An aspartate sits on a loop beside a stretch of β-sheet in the target, a KTSC domain-containing protein from Bacteroidota. The binder, an antibody Fv, meets both loop and sheet. All structures and outcomes here come from computational prediction and may not reflect real binding.

Target: MPSTVINKYYYKPELRILTIVYNSGSVYDYLDVPQEVFDEFRAAYSKGIFLNREIKPRFAYHKRS

Starting design: VH: QVQLVQSGAEVKKPGSSVKVSCKASGGSISSFYVSWVRQAPGQGLEWMGWILPSSGRTNYAQKFQGRVIITADESSNTAYMELNSLKSEDTAVYYCAKLELEIYDIKDLVILFYMDIWGQGTMVTVSS VL: DIVLTQTPLSLPVSLGDQASISCRSSQSLLYGSGNSYLHWYLQKPGQSPKLLIYKASNRESGVPDRFSGSGSGTDFTLKISRVEAEDLGVYFCSQHVFTKPGTFGAGTKLELK

In silico complex, binder last:
């Protein structure tokens, strides 16, 4: 979906938080994402597909306002 | 709106354990952190710990480390707090609460909690 | 641990009075771009605590505008412009910044004279 194109991402290992910034300006924080899952996400050919398949179904999130 | 309903009052002997349940409705327990707080009769509030049910990650106050076990069961939408080796000083009302969070900054994250929804409380009396 | 010191511990009032409750933190609660992360809860007799004010000055949904929070850094105040019977109970200030433990003030009992 066009509004779900990832602009930037950040990972804070000590907190296990993966932050996704979309082109739309939306910001999501995925909670308690293990380092190995982030490593797979970073290496993924399509980060959008990986996010939808492997992260969104498994991890709670916080949407920034 | 999320609601939290706790198990009923318990009377326990010193040295035993208690396990208090906290069932969520109106939302999935997997979507938020659950905190546990206790209040001894006539006293203030004391934070015990929290769990993120989606991952099982916990954080315990130092005072309770080694005696408290916080768990969750996503299929029953319920969190639990177990306190072991009970003493008379553990007589208190035990509350669960939904932690609402705010996260600031992108690079230097600051994670901030407050408790927006509380269970009704569970009285645990420890007496011989 | 961050210590929160509330004053007074008991606050006798008449209905219609203005009430003021202080909370002092042992460490600054100012985080990020100027936000202070101090919260206020009210526990009415026989009830669980309920959130009143979050982040020093933001009223939770459904909280009457006679409640106001102020302060920054280490010094915080909760004010009630005109006390009503439903406002009686114990007020707690609180903070919780991960990775540190959450803490509460000792509470201030708002009670009729």
């Amino acid at each position: 979906m066009p509004s779900t194109v990832i602009n930037k991402y950040y990972y804070k290992p000590e907190l296990r938080i993966l932050t996704i910034v979309y082109n739309s300006g939306s910001v999501y924080d995925y909670l308690d994402v293990p380092q190995e899952v982030f490593d797979e996400f970073r290496a993924a050919y399509s980060k959008g597909i990986f996010l939808n398949r492997e992260i969104k179904p498994r991890f709670a999130y916080h949407k920034r306002s | 709106q999320v609601q939290l309903v706790q198990s009923g009052a318990e009377v326990k002997k010193p040295g035993s354990s208690v396990k208090v349940s906290c069932k969520a409705s109106g939302g999935s327990i997997s979507s938020f952190y659950v905190s546990w707080v206790r209040q001894a009769p006539g006293q203030g509030l004391e934070w015990m710990g929290w769990i993120l049910p989606s991952s099982g990650r916990t954080n315990y106050a130092q005072k309770f480390q080694g005696r408290v076990i916080i768990t969750a069961d996503e299929s029953s939408n319920t969190a639990y707090m177990e306190l072991n080796s009970l003493k008379s000083e553990d007589t208190a009302v035990y509350y669960c609460a939904k932690l609402e969070l705010e996260i600031y900054d992108i690079k230097d994250l600051v994670i901030l909690f407050y408790m927006d929804i509380w269970g009704q409380g569970t009285m645990v009396t420890v007496s011989s | 641990d961050i210590v929160l010191t509330q004053t007074p511990l008991s606050l006798p009032v008449s209905l219609g009075d203005q009430a003021s409750i202080s909370c002092r933190s042992s460490q600054s609660l100012l985080y990020g771009s100027g936000n202070s992360y101090l919260h206020w809860y009210l526990q009415k007799p026989g009830q669980s605590p309920k959130l009143l004010i979050y982040k020093a000055s933001n009223r939770e949904s459904g909280v009457p505008d006679r409640f106001s929070g102020s302060g920054s850094g280490t010094d915080f105040t909760l004010k009630i412009s005109r006390v009503e019977a439903e406002d009686l109970g114990v007020y707690f200030c609180s903070q919780h910044v991960f990775t540190k433990p959450g803490t509460f003030g000792a509470g201030t009992k708002l009670e009729l004279k």

Binder residues carry H: (heavy chain) or L: (light chain), and target residues have no prefix. Numbering is sequential along each chain.

## Mutant 1

H:Ile103, in CDR-H3, rests against Asp29 and His62. Does H:Ile103Tyr gain or lose predicted affinity?

It loses a great deal, and no reliable binding position emerges. The tyrosine ring may be too bulky for this spot on the sheet.

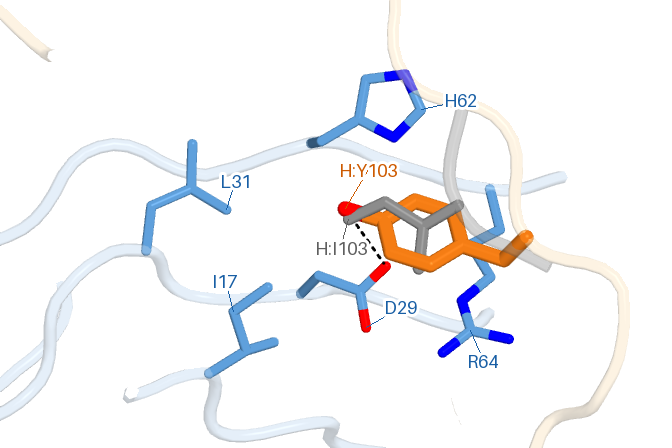
H:Ile103Tyr near Asp29 and His62, with the old side chain gray, the new one orange and target residues blue. These views use one predicted model apiece and draw its polar contacts as dashes; the text follows the consensus of the predictions, so the two can differ.

## Mutant 2

H:Arg57, in CDR-H2, forms a salt bridge with Asp32 and a hydrogen bond to the Leu15 backbone. The backbone of H:Lys107, in CDR-H3, hydrogen-bonds to Lys12. How do H:Arg57Lys and H:Lys107Asp together affect modelled binding?

Negatively. The mutant's placement is uncertain, so its contacts offer no explanation, and neither edit can be singled out.

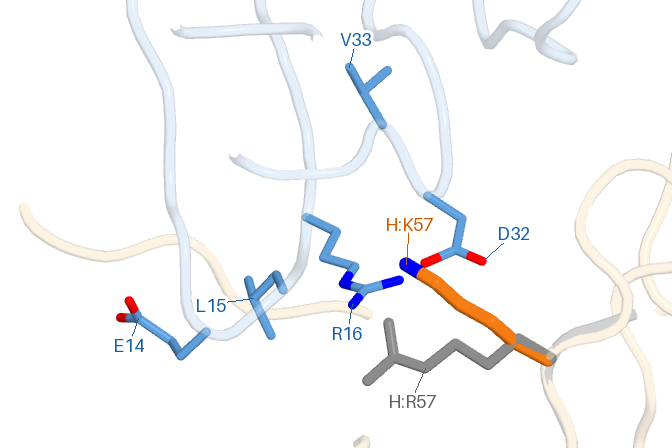
H:Arg57Lys near Leu15, Arg16 and Asp32, with the mutant laid onto the earlier design's pose.

## Mutant 3

H:Tyr33, in CDR-H1, lies against Leu31. Would H:Tyr33Ala be expected to bind better or worse than the working design?

Far worse, with no dependable pose. Alanine probably leaves Leu31 less covered, and the ring may also have supported the neighbouring binder loops.

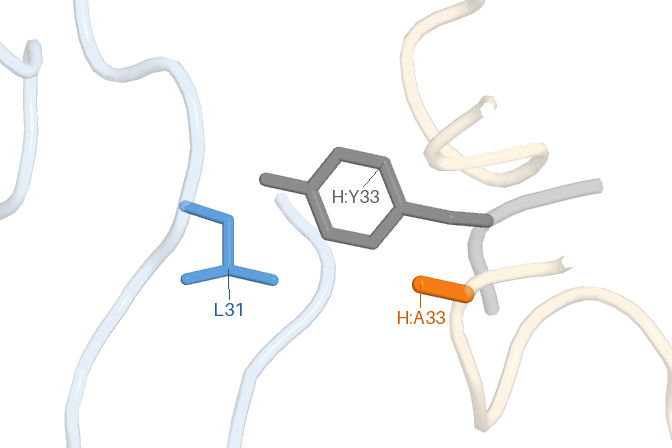
H:Tyr33Ala beside Leu31.

## Mutant 4

H:Leu109, in CDR-H3, touches Lys12, Leu15 and Ile17. Does H:Leu109Val raise or lower predicted affinity?

It raises it, and this mutant becomes the working design. Valine keeps Lys12 and Leu15 but gives up Ile17. Added contact cannot explain the gain; perhaps a shorter side chain lets the loop settle more comfortably.

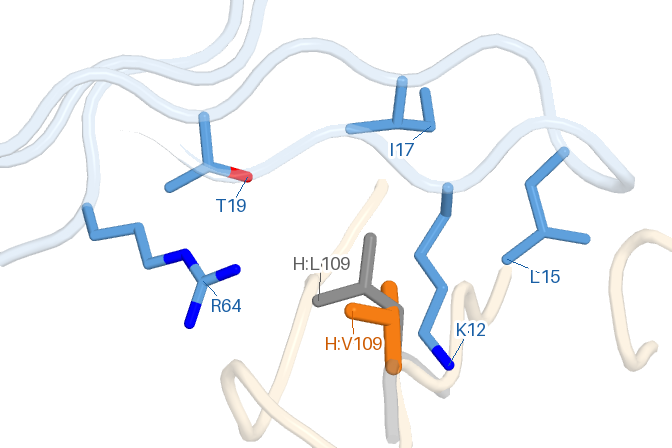
H:Leu109Val near Lys12, Leu15 and Ile17.

## Mutant 5

H:Arg57 still pairs with Asp32 and now lies near the like-charged Arg16. What does H:Arg57Trp do to computed binding?

It weakens it. Tryptophan leans on Arg16 and Asp32, while H:Ile106 picks up Val21 and Val27. The likely cost is placing a large, uncharged ring against an acidic residue, which the added packing does not repay.

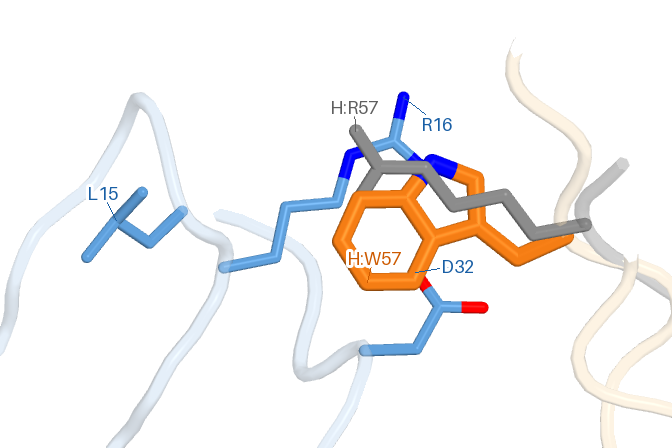
H:Arg57Trp near Leu15, Arg16 and Asp32.

## Mutant 6

H:Lys107 has its backbone bond to Lys12, and H:Val109 touches Lys12 and Leu15. With H:Lys107Glu and H:Val109Pro, is binding predicted to be better or worse?

Better, and both edits enter the working design. Glutamate lies against Tyr10, proline touches Lys12, and H:Asp108 regains a salt bridge to Lys12 seen in the starting design. Proline may stiffen the loop, and removing a positive charge may suit this basic patch, but their shares cannot be separated.

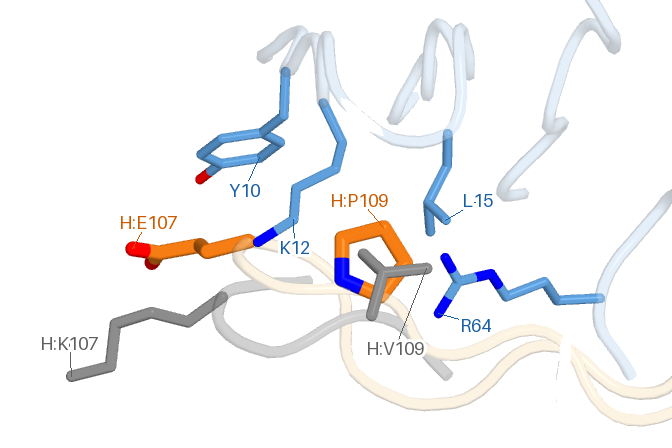
H:Val109Pro and H:Lys107Glu near Tyr10, Lys12 and Leu15.

## Mutant 7

H:Pro109 rests on Lys12, while L:Val97, in CDR-L3, has no steady target contact. Is predicted affinity gained or lost with H:Pro109Leu and L:Val97Ile?

Much is lost, and the model cannot place the binder reliably. Restoring leucine may undo a favourable loop shape, though the light-chain edit could also be responsible.

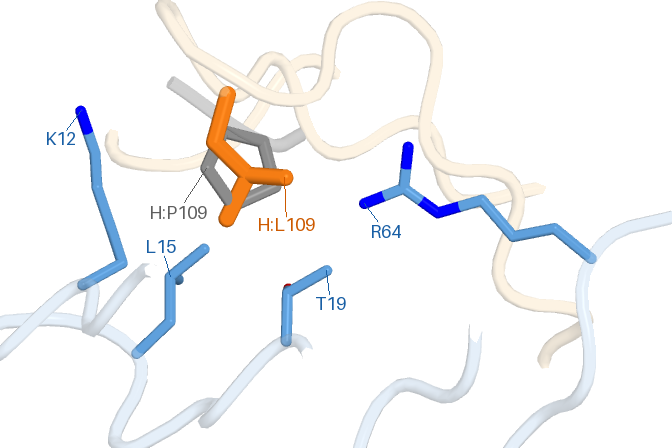
H:Pro109Leu near Lys12, Leu15 and Thr19.

## Mutant 8

H:Arg57 forms its salt bridge with Asp32, and H:Asp108 forms one with Lys12. How is modelled binding affected by H:Arg57Lys with H:Asp108Gln?

It isn't, really, and the working design stands. Lysine touches Asp32 without a salt bridge, glutamine hydrogen-bonds to Lys12, and H:Ile111 loses Leu15. Neither bridge seems essential when similar polar groups stand in, though easing the repulsion from Arg16 may offset a loss.

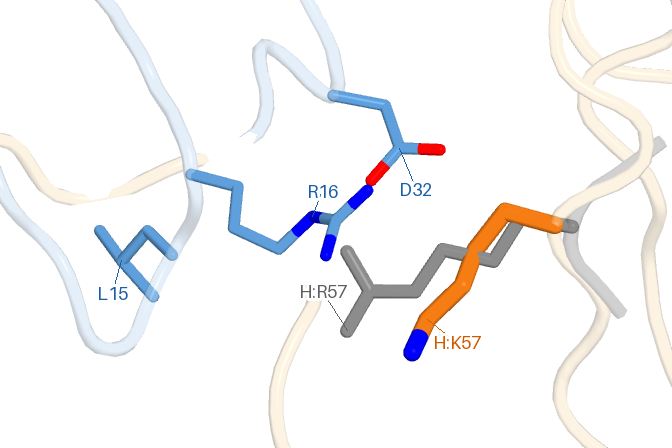
H:Arg57Lys beside Leu15, Arg16 and Asp32.

## Mutant 9

L:Tyr37, in CDR-L1, makes no lasting contact with the target. Should L:Tyr37Ser bind better or worse in the prediction?

Better, so the edit is carried forward. Serine also stays clear of the target, but H:Leu101 gains Leu31, H:Ile103 gains Ile17, and the H:Pro109 backbone hydrogen-bonds to Lys12. The effect looks indirect: removing the ring may give CDR-H3 room to seat itself.

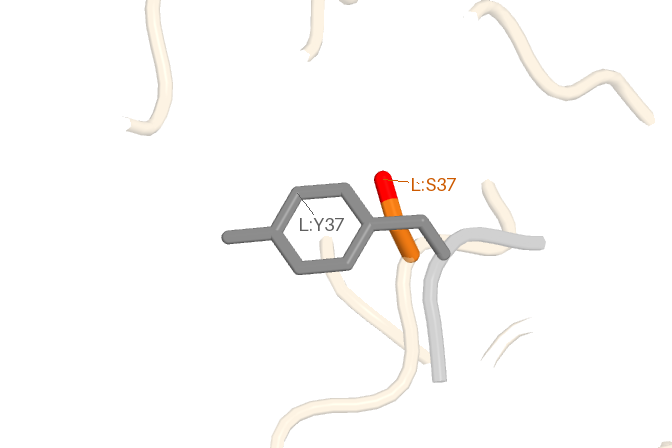
L:Tyr37Ser, with no target residue close enough to be drawn.

## Mutant 10

H:Arg57 pairs with Asp32, and L:Phe98, in CDR-L3, covers Leu15. Do H:Arg57Gly and L:Phe98Pro add to predicted affinity or take from it?

They take a great deal. Glycine only grazes Asp32, proline hardly reaches Leu15, and H:Ile106 loses Val27. Stripping both a charge partner and a hydrophobic cover probably explains it, in unknown proportions.

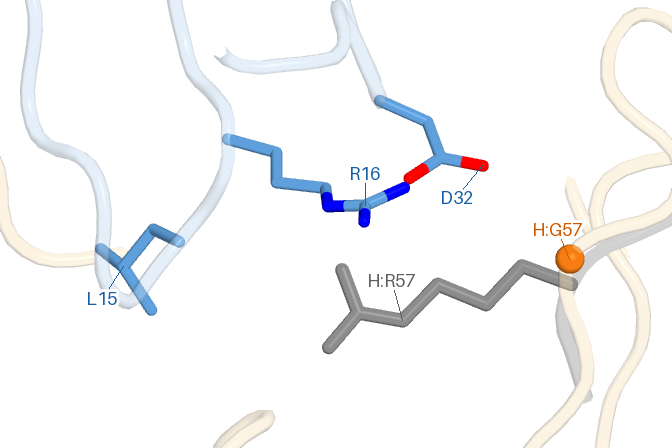
H:Arg57Gly near Leu15, Arg16 and Asp32.

## Mutant 11

H:Ile106, in CDR-H3, sits against Tyr10 and Val27. Which way does H:Ile106Asp move computed binding?

Downward. Aspartate keeps Tyr10 and forms a salt bridge with Arg64, but Val27 is lost, as is the H:Pro109 backbone bond. This largely nonpolar patch probably suits a charged group poorly, even with a partner nearby.

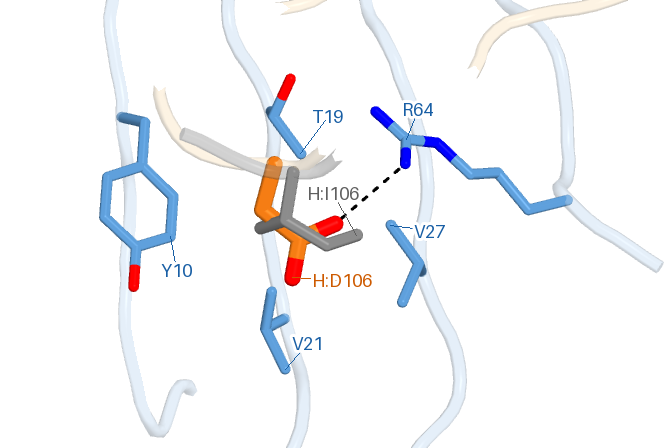
H:Ile106Asp near Tyr10, Val27 and Arg64.

## Mutant 12

H:Ile103 now nestles among Ile17, Asp29, His62 and Arg64. Is H:Ile103Arg expected to bind better or worse than the working design?

Far worse, with no convincing pose. Asp29 might seem a natural partner, but arginine is long and would bring its charge near Arg64. Taken with the tyrosine result, this suggests a snug site for a compact hydrophobic residue.

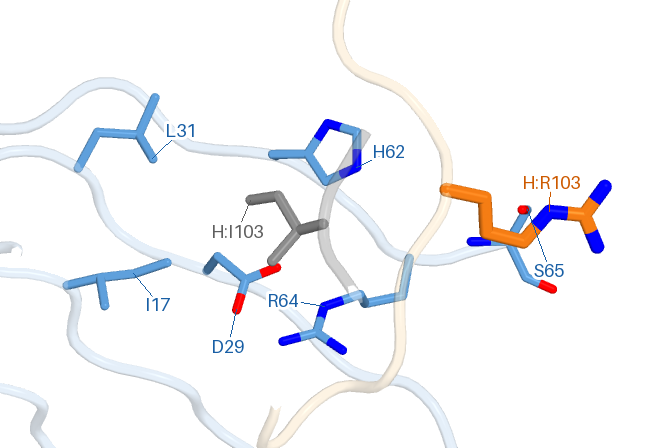
H:Ile103Arg near Ile17, Asp29, His62 and Arg64, with the mutant laid onto the earlier design's pose.

## Mutant 13

H:Ser55, in CDR-H2, touches Asp32 and hydrogen-bonds to it. Does H:Ser55Lys gain or lose modelled affinity?

It loses affinity. Lysine touches Asp32 and Phe59 but lacks the hydrogen bond and approaches the like-charged Arg58, while H:Leu52 shifts from Leu31 to Asp32. A short hydroxyl side chain seems to serve Asp32 better than a long cation.

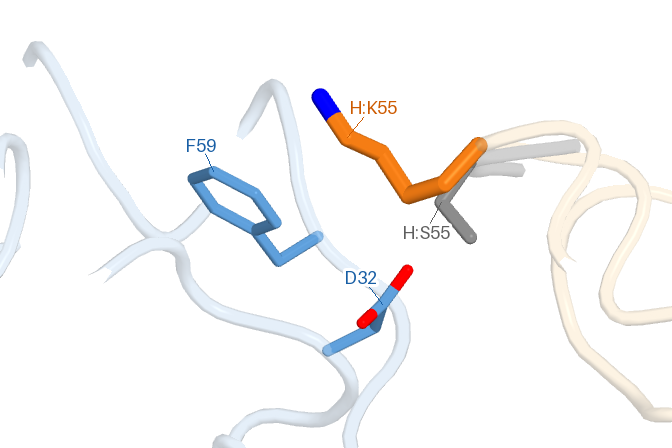
H:Ser55Lys near Asp32 and Phe59.

## Mutant 14

H:Ile106 contacts Tyr10 and Val27. How does predicted binding respond to H:Ile106Tyr?

It hardly changes, and isoleucine stays. Tyrosine keeps both neighbours and reaches Thr19 and Val21, while the H:Pro109 backbone bond disappears. The broader packing may balance that loss, suggesting this patch accepts bulk more readily than charge.

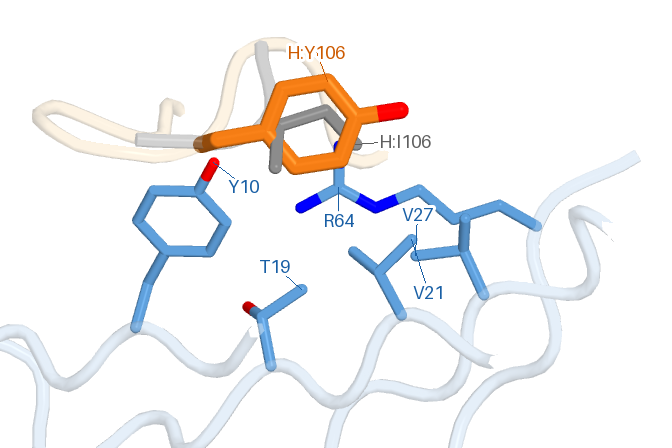
H:Ile106Tyr near Tyr10, Thr19, Val21 and Val27.

## Mutant 15

H:Glu107 lies against Tyr10. Would H:Glu107Val bind better or worse, as modelled?

About the same, so glutamate remains. Valine also touches Tyr10, which suggests that a negative charge is not needed here.

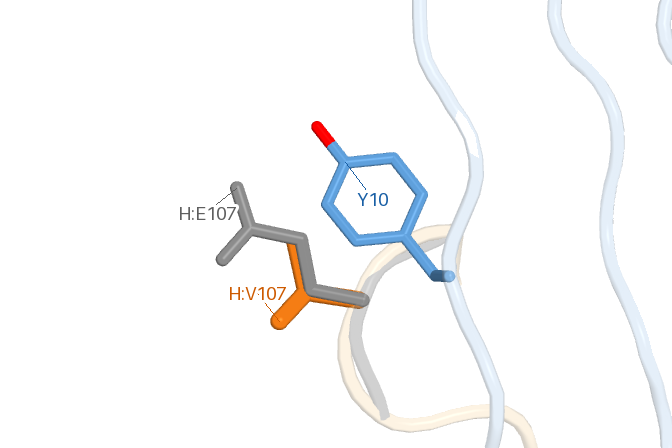
H:Glu107Val beside Tyr10.

## What the target wants

The best design overall is mutant 9, which carries H:Lys107Glu, H:Leu109Pro and L:Tyr37Ser. It is predicted to bind far better than the starting design, with a confidently modelled interface.

Final design: VH: QVQLVQSGAEVKKPGSSVKVSCKASGGSISSFYVSWVRQAPGQGLEWMGWILPSSGRTNYAQKFQGRVIITADESSNTAYMELNSLKSEDTAVYYCAKLELEIYDIEDPVILFYMDIWGQGTMVTVSS VL: DIVLTQTPLSLPVSLGDQASISCRSSQSLLYGSGNSSLHWYLQKPGQSPKLLIYKASNRESGVPDRFSGSGSGTDFTLKISRVEAEDLGVYFCSQHVFTKPGTFGAGTKLELK

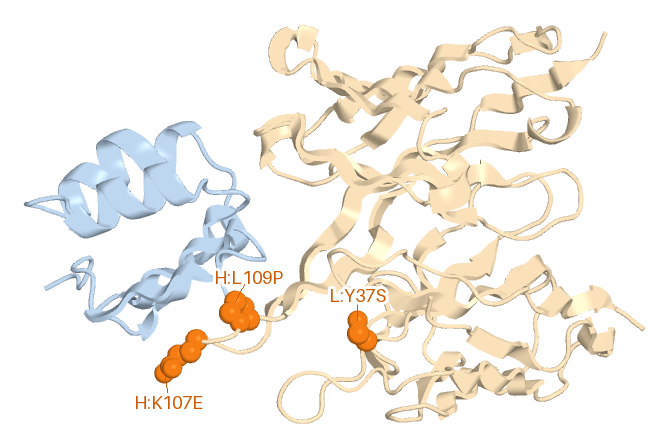
The whole final complex, with the target pale blue, the binder pale orange and side chains that differ from the start as orange spheres.

Along the sheet, the predictions favor hydrophobic CDR-H3 side chains: a compact isoleucine at H:103, and isoleucine or tyrosine at H:106. H:Leu52 and H:Leu101 cover Leu31, and H:Ile111 and L:Phe98 meet Leu15, though none of these is tested alone. H:Tyr33 is worth keeping, even though its Leu31 contact is absent from the final model.

At Asp32, the predictions favor a small hydrogen-bonding residue at H:55 and a long, positive one at H:57. Near Lys12, they favor a short side chain or proline at H:109 and accept a polar partner at H:108, while H:107 takes glutamate or valine. A small residue at L:37 appears to help indirectly.

They argue against a large ring or positive charge at H:103, aspartate at H:106, lysine at H:55, tryptophan at H:57, and shrinking H:57 and L:98 together. A new salt bridge or wider contact does not by itself mean better predicted binding.